Biochemist: What surface does this minibinder cover on its target, a deoxynucleoside kinase domain-containing protein?

The target sequence is: MRLALFGTVGAGKSSLSEAISKSTGYEIFPEPVDNNPYFDDYYNDMKAFVFKMQVWMLTARSKQLTSAESLRNVIFDRSIIEDPIFVKVSRRLGLMNGTDYNTYNDFFEEVVLKSLGQRANFDLVVYLRVNTNKAIERIHERGRVQELGTDNTYWELLNEEYEAFYEKHKKQFNFLVIDANSDDLELKLKLILDKMNSMKKG

The starting binder, 77 residues long, is: DEAKEAFIRIYRKLIRSIREAADDDDDDDDDDGRSRRSAKRMQVLYALAYFFDLLDFSEDEKEELRREAAEAYAALQ

Computed backbone of the complex, before any changes:
């Protein structure tokens, strides 16, 4: 089956994806942040780089989903459906004007989703629901300098928009909500494996 | 074709952004610093080329868009 990990920055998606892969043999498709040429620039001057950053990221995720098309047992560290959440936060913060916001959303809906088709679908979307303060603690523990300099308001809005997306779309996607405030990785893994096993019996 | 039109809109919007950056460049950086910033500004257009074949762009259409991108890069030099 095709799993997507859904959750704000600092929710613990990478550690959990590795644990699932080790237990199941599923192949991980990681978030393409390390290859993003705008990552440092974005966090230093968000208004100047957010549009280029988000278009590049969406394109990279489209390539990732296409390359995984023939694979059956895969985990995506962050789904492509999350990318517009970041753009909405940028719009709310005044980092992106209305014309750029509309142009990005047209690109997402008319180019990206239509060209991907069923490749953008997931059998299970694991939502790592976390309190903003806990997410911020984990961001600081990771030591990414670019994220450490970001105003807490950004992380508050991002987590808020993740929850709003879940509430709006929870009947459209097969969500499993996991309490990500706990550091108990084994418990989170067990809940996911139990859900996956129940789906094999259906 | 709504998909081609939406793609051309975002591609040309990024080209215009690159050209506007060239006009505003007051930086006293050396040639190496300017070249690195110019190459970085182009990376999103290079990534977007992925969609040319997916959207069934003709070779003439691709060449026109690539020429516009190359002209914007030249303006940064």
């Amino acid at each position: 089956m095709r799993l997507a990990l859904f959750g704000t920055v600092g929710a613990g998606k990478s550690s959990l994806s590795e644990a699932i892969s080790k237990s199941t043999g599923y192949e991980i498709f990681p978030e393409p942040v390390d290859n993003n040429p705008y990552f440092d620039d974005y966090y230093n001057d968000m208004k100047a780089f957010v549009f280029k950053m988000q278009v590049w990221m969406l394109t990279a995720r489209s390539k990732q989903l296409t390359s995984a098309e023939s694979l059956r047992n895969v985990i995506f560290d962050r789904s492509i459906i999350e990318d517009p959440i970041f753009v909405k936060v940028s719009r709310r913060l005044g980092l992106m004007n209305g014309t750029d916001y509309n142009t990005y959303n047209d690109f997402f809906e008319e180019v990206v989703l239509k060209s991907l088709g069923q490749r953008a679908n997931f059998d299970l979307v694991v939502y790592l629901r976390v309190n903003t303060n806990k997410a911020i603690e984990r961001i600081h523990e990771r030591g990414r300098v670019q994220e450490l300099g970001t105003d807490n308001t950004y992380w508050e809005l991002l987590n808020e928009e993740y929850e709003a997306f879940y509430e709006k779309h929870k009947k459209q996607f097969n969500f499993l909500v996991i309490d990500a405030n706990s550091d108990d990785l084994e418990l989170k893994l067990k809940l996911i494996l139990d859900k996956m096993n129940s789906m094999k019996k259906g | 074709d709504e998909a081609k039109e939406a793609f051309i809109r975002i591609y040309r919007k990024l080209i215009r952004s690159i050209r506007e950056a060239a006009d505003d460049d007051d930086d006293d950086d050396d040639d190496d610093g300017r070249s690195r910033r110019s190459a970085k500004r182009m990376q999103v257009l290079y990534a977007l080329a992925y969609f040319f074949d997916l959207l069934d762009f003709s070779e003439d259409e691709k060449e026109e868009l690539r020429r516009e991108a190359a002209e914007a890069y030249a303006a940064l030099q």

Structural biologist: A largely helical face, with hydrophobic target residues such as Phe51, Val55, Phe107 and Val111 bordered by polar and charged ones. The binder lays its first and second helices across it. All the structures and outcomes here are computed, and none has been checked by experiment. Each round alters the reference, meaning the best design so far, and only improvements carry forward.

Biochemist: Is Val44Thr good or bad for binding?

Structural biologist: Bad, by prediction. In the binder's second helix, Val44 nestles against target Tyr38, Lys52, Val55 and Trp56. Threonine meets only target Phe51, and the binder sits differently. This starting arrangement may not accommodate a hydroxyl in place of a methyl.

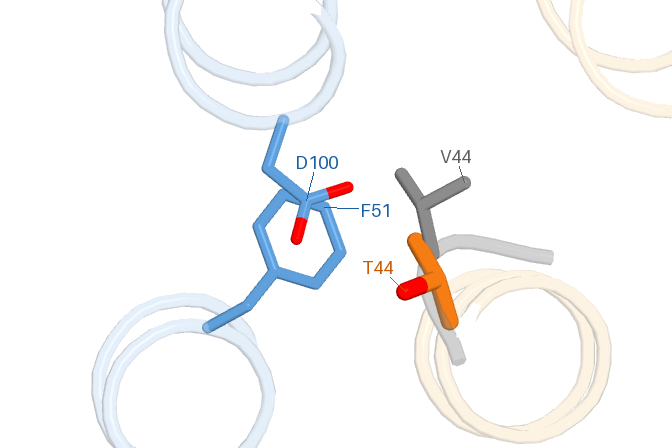
Val44Thr, with the old side chain in gray overlaid on the new pose, the new one in orange, and target Phe51 and Asp100 in blue. The close-ups each come from a single predicted structure, whose polar contacts are dashed; a bond that most other predictions lack is treated as absent in the text.

Biochemist: Would one anticipate Lys40Asn binding less well than the reference?

Structural biologist: No, one would anticipate better binding, and it becomes the reference. This second-helix lysine contacts target Tyr38 and pairs with Asp41; the shorter, neutral asparagine hydrogen-bonds to target Lys52 instead. The binder shifts, bringing its Phe7 onto target Phe107, so the benefit may extend beyond the new bond.

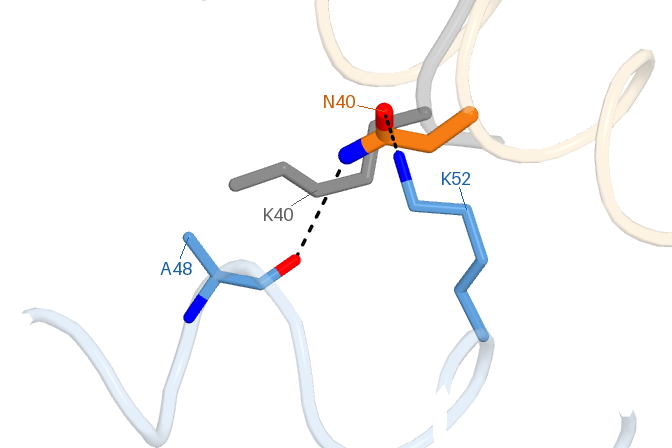
Lys40Asn, with target Ala48 and Lys52.

Biochemist: Does binding rise after Phe7Leu with Ile10Lys?

Structural biologist: No, it is predicted to fall. Both original first-helix residues lie against target Phe107. In a shifted pose, leucine moves to target Lys114, while the new lysine pairs with target Glu110 but also approaches the positive Lys114. Lost hydrophobic cover and charge repulsion could both contribute.

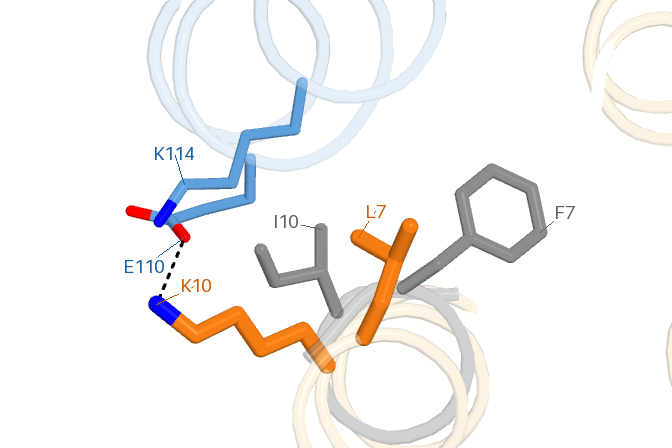
Phe7Leu and Ile10Lys, with target Glu110 and Lys114.

Biochemist: Is the Glu2Ala variant a weaker or stronger partner?

Structural biologist: Apparently neither, in the model. Alanine removes a salt bridge between the binder's N-terminal loop and target Lys114, which suggests that this pairing adds little.

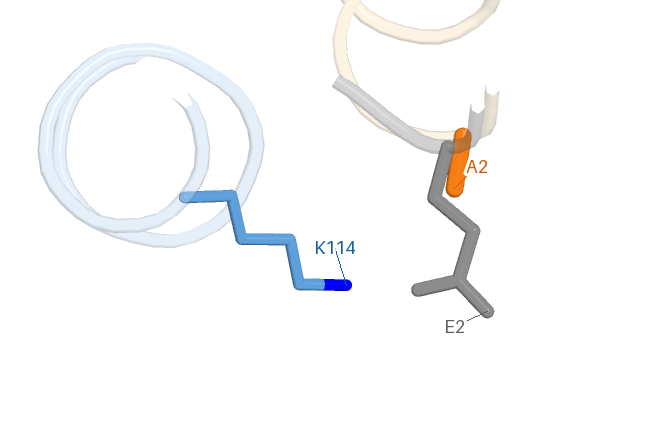
Glu2Ala, with target Lys114.

Biochemist: Tell me whether Ala3Pro with Arg41Tyr affects binding.

Structural biologist: It seems to: predicted binding improves, and both changes join the reference. Early in the first helix, proline touches target Lys114 and Ser115 as alanine does, though binder Glu2 loses its salt bridge. In the second helix, tyrosine replaces arginine's salt bridge to target Asp100 with a hydrogen bond and adds packing against target Phe51. That ring contact is a plausible contributor, but neither change is tested alone.

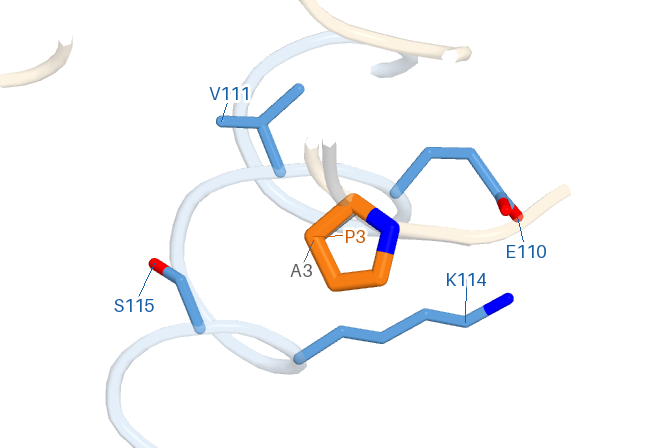
Ala3Pro, with target Glu110, Val111, Lys114 and Ser115.

Biochemist: Good or bad for binding: Gln43Thr with Phe51Leu?

Structural biologist: Very bad, the prediction says. The binder's own Phe51, in the second helix, spans target Thr59, Ser62, Phe107, Val111 and Val112; leucine retains only Phe107. Threonine stays against target Lys52 but lacks glutamine's hydrogen bond. Both replacements may simply be too short.

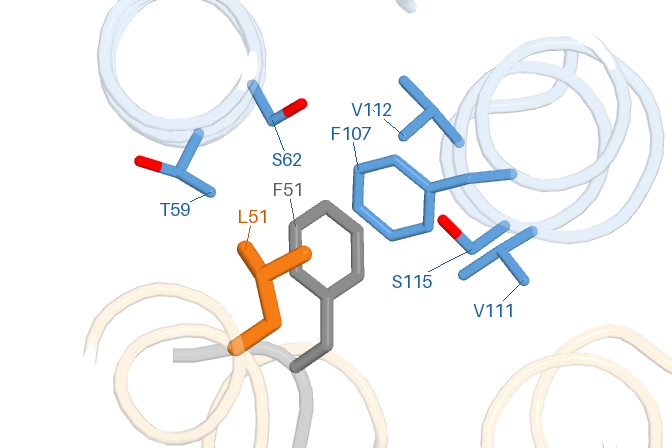
Binder Phe51Leu, with target Thr59, Ser62, Phe107, Val111 and Val112.

Biochemist: Would one expect weaker binding from Arg37Leu with Phe51Tyr?

Structural biologist: No, comparable binding is expected, so the reference stands. Neither residue at binder position 37 makes a lasting contact. Tyrosine preserves most of the aromatic packing and hydrogen-bonds to target Ser62 and the Leu58 backbone, but leaves Val111, perhaps an even trade.

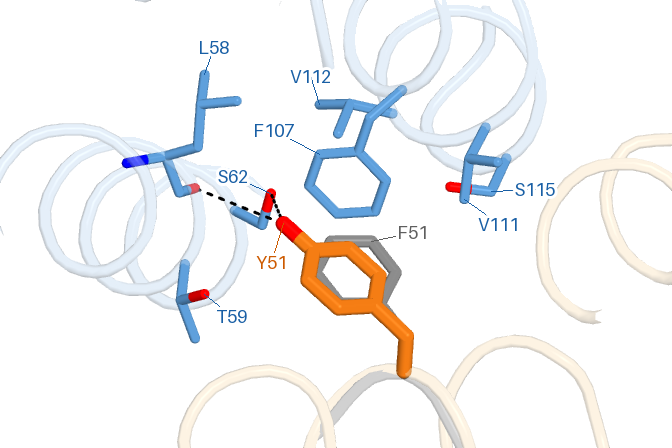
Binder Phe51Tyr, with target Leu58, Thr59, Ser62, Phe107 and Val112.

Biochemist: Does binding rise after Asp1Asn with Leu54Tyr?

Structural biologist: No, it is predicted to stay flat. The binder's first residue goes from marginal contact to none that persists. In the second helix, tyrosine hydrogen-bonds to target Arg119 and the Ser115 backbone, residues that leucine only grazes. However, binder Tyr50 and Phe51 leave target Ser62, possibly offsetting that gain.

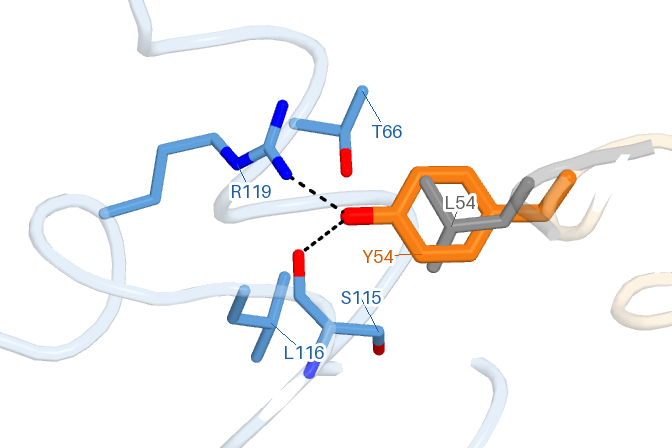
Leu54Tyr, with target Thr66, Ser115, Leu116 and Arg119.

Biochemist: Does Leu14Phe make a weaker or stronger partner?

Structural biologist: Much weaker, it appears from the model. This first-helix leucine fits against target Phe51 and Thr103, and phenylalanine keeps only the former. Binder Phe7 also loses target Phe107, and binder Asn40 its bond to target Lys52. The ring probably needs more room than the site offers, disturbing both helices.

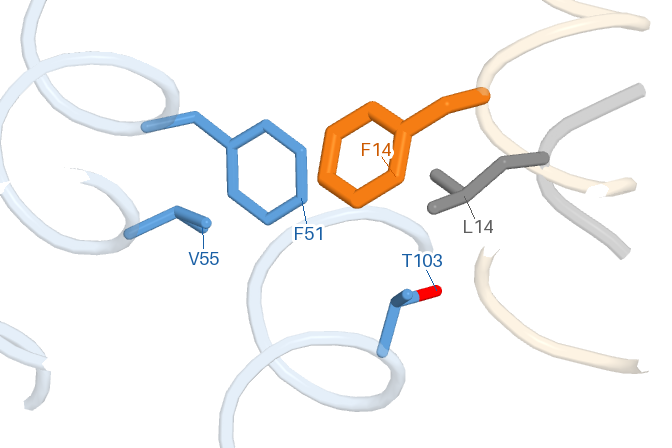
Leu14Phe, with target Phe51, Val55 and Thr103.

Biochemist: Tell me whether Asp29Ala with Gln43Ile affects binding.

Structural biologist: It seems to: computed binding weakens. Binder position 29 lies in a loop without stable target contact either way. Isoleucine rests against target Tyr38 and Lys52 but cannot hydrogen-bond to the lysine as glutamine does. Together with the threonine round, this hints that position 43 needs a polar group with enough reach.

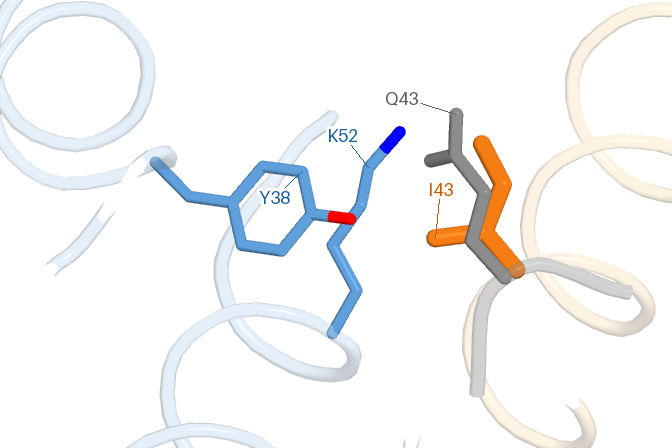
Gln43Ile, with target Tyr38 and Lys52.

Biochemist: Is Asp1Val with Arg9Glu good or bad for binding?

Structural biologist: Bad, with a large predicted loss. Binder position 1 only skims the target before and after. Arg9, in the first helix, forms a salt bridge with target Asp106, whereas glutamate finds no steady partner. Reversing the charge beside an acidic patch is the likelier cause, although the changes come together.

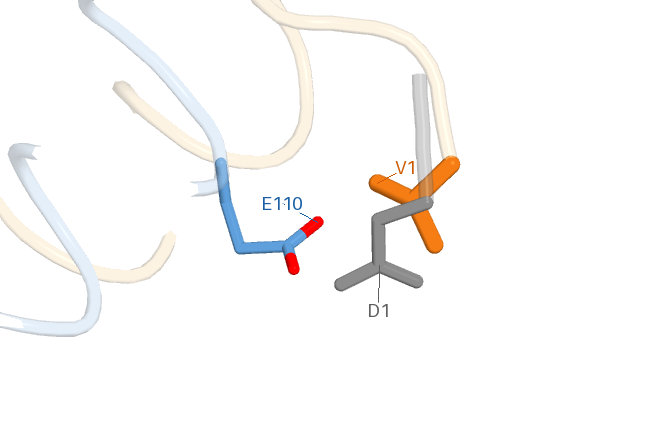
Asp1Val, with target Glu110.

Biochemist: Would one anticipate poorer binding from Pro3Ala with Lys13Leu?

Structural biologist: No, similar binding is anticipated. Alanine gives up proline's packing on target Lys114 and Ser115. In the first helix, leucine swaps lysine's hydrogen bond to target Thr103 for packing against target Phe51, Thr99, Asp100 and Thr103. The binder shifts and its Phe7 leaves target Phe107 and Val111, so gains and losses may cancel.

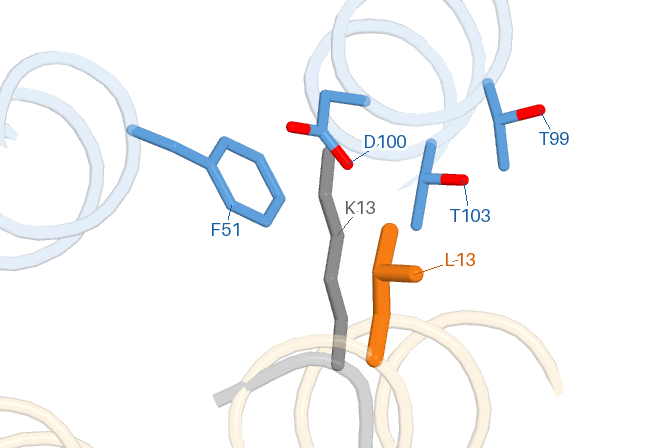
Lys13Leu, with target Phe51, Thr99, Asp100 and Thr103.

Biochemist: Does binding rise after Pro3Ala with Tyr50Gln?

Structural biologist: No, modelled binding stays level. Here alanine keeps proline's contacts. In the second helix, glutamine merely brushes target Thr59 and Lys63, where tyrosine packs closely. New contacts elsewhere, including binder Ala47 against target Val55, may compensate.

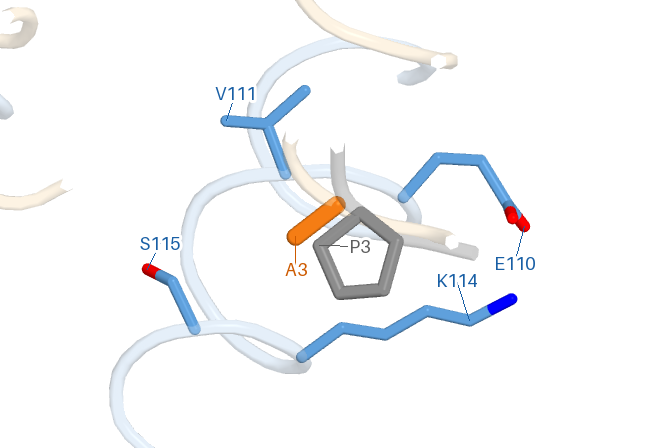
Pro3Ala, with target Glu110, Val111, Lys114 and Ser115.

Biochemist: Is the variant with Ala47Ile and Phe51Trp a weaker or stronger partner?

Structural biologist: Stronger, by prediction, and it becomes the reference. The second-helix alanine hardly reaches the target, while isoleucine engages target Tyr38, Val55, Trp56 and Thr59. Tryptophan keeps phenylalanine's packing partners and adds a hydrogen bond to target Thr59. Both plausibly fill spare room, though their contributions cannot be separated.

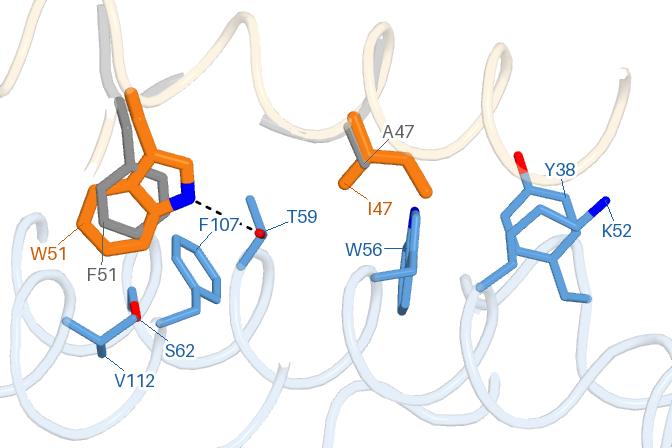
Ala47Ile and Phe51Trp, with target Tyr38, Trp56, Thr59, Ser62 and Phe107.

Biochemist: Tell me whether Val44Thr with Tyr50Gln affects binding.

Structural biologist: It doesn't appear to in the prediction. Threonine keeps valine's contacts with target Phe51 and Val55, losing Lys52, which binder Ile47 picks up. Glutamine stays against target Thr59 and hydrogen-bonds to Lys63 in place of tyrosine's packing. Val44Thr is unfavorable in the starting design, so its cost seems to depend on the pose and its neighbors.

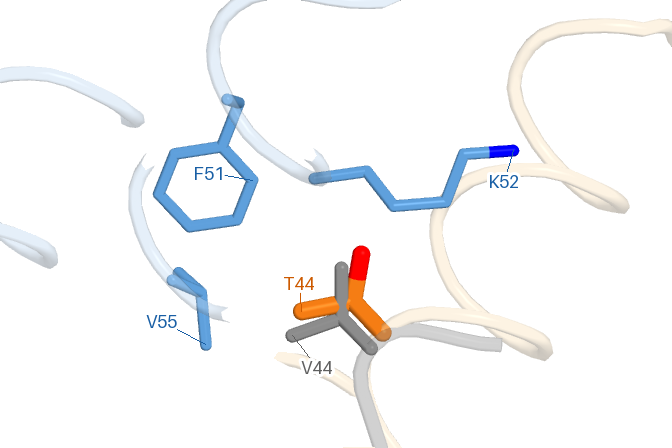
Val44Thr, with target Phe51, Lys52 and Val55.

Biochemist: Good or bad for binding: Ile10Tyr with Tyr50Phe?

Structural biologist: Very bad, as modelled. Tyrosine keeps isoleucine's partners and adds target Thr103 and Val111, but binder Phe7 loses target Phe107, and binder Arg9 its bridge to target Asp106. Phenylalanine at position 50 keeps target Lys63 but loses Thr59. Extra bulk at position 10 may displace useful first-helix contacts, though this round does not isolate it.

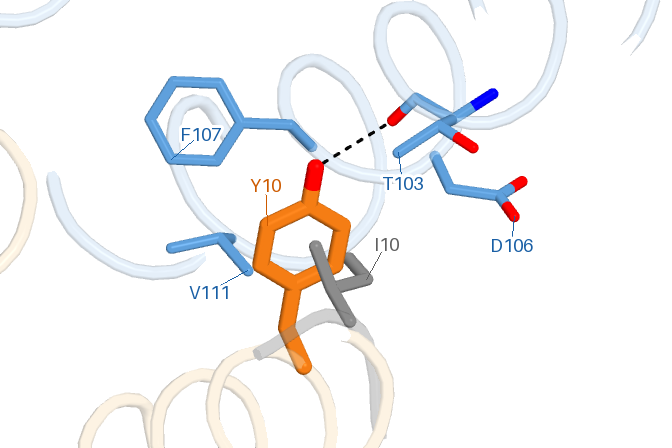
Ile10Tyr, with target Thr103, Asp106, Phe107 and Val111.

Biochemist: Would one anticipate Gln43Glu with Leu54Phe binding less well?

Structural biologist: No, comparable binding is anticipated, and neither change is kept. Glutamate turns the hydrogen bond with target Lys52 into a salt bridge, consistent with a need for a long polar side chain. Phenylalanine settles against target Ser115, which leucine scarcely reaches, without evident net benefit.

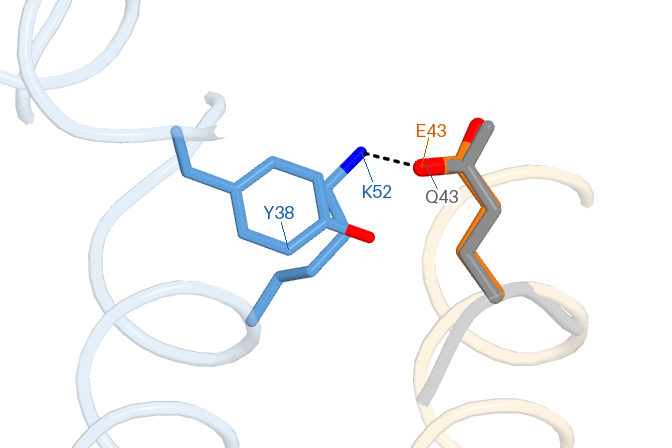
Gln43Glu, with target Tyr38 and Lys52.

Biochemist: Which design comes out best overall?

Structural biologist: The one carrying Ala3Pro, Lys40Asn, Arg41Tyr, Ala47Ile and Phe51Trp. It is predicted to bind far better than the start, with a confidently modelled interface.

Its sequence is: DEPKEAFIRIYRKLIRSIREAADDDDDDDDDDGRSRRSANYMQVLYILAYWFDLLDFSEDEKEELRREAAEAYAALQ

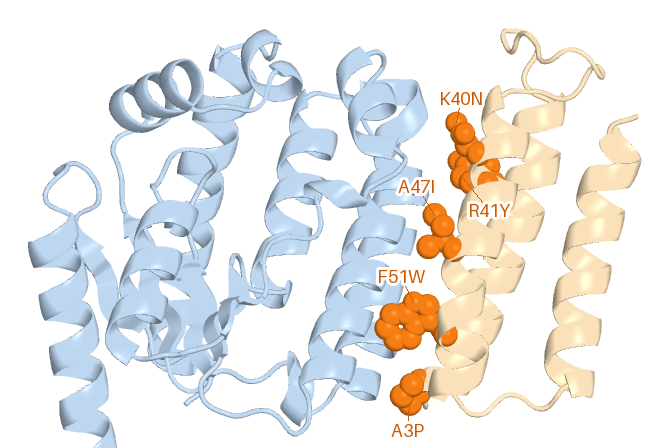
The final complex, with the target pale blue, the binder pale orange and side chains that differ from the start as orange spheres.

Biochemist: So what does this target want from a binder?

Structural biologist: The predictions favor a well-filled hydrophobic center. On the binder's second helix, that means an aromatic at 51 against target Phe107, with tryptophan alongside Ile47 doing best, and Tyr41 and Val44 against target Phe51. Beside these, they favor polar partners for target Lys52: asparagine at 40, and glutamine or glutamate at 43. On the first helix, they favor keeping Phe7, the aliphatic Ile10 and Leu14, and a positive Arg9 facing target Asp106.

They argue against phenylalanine at binder position 14 and, from paired changes only, against lysine or tyrosine at 10, glutamate at 9, leucine at 7 or 51, and threonine or isoleucine at 43. Binder positions 2, 3, 37 and 54 look more forgiving. An added contact seems to help little when it dislodges those already holding the helices on the target.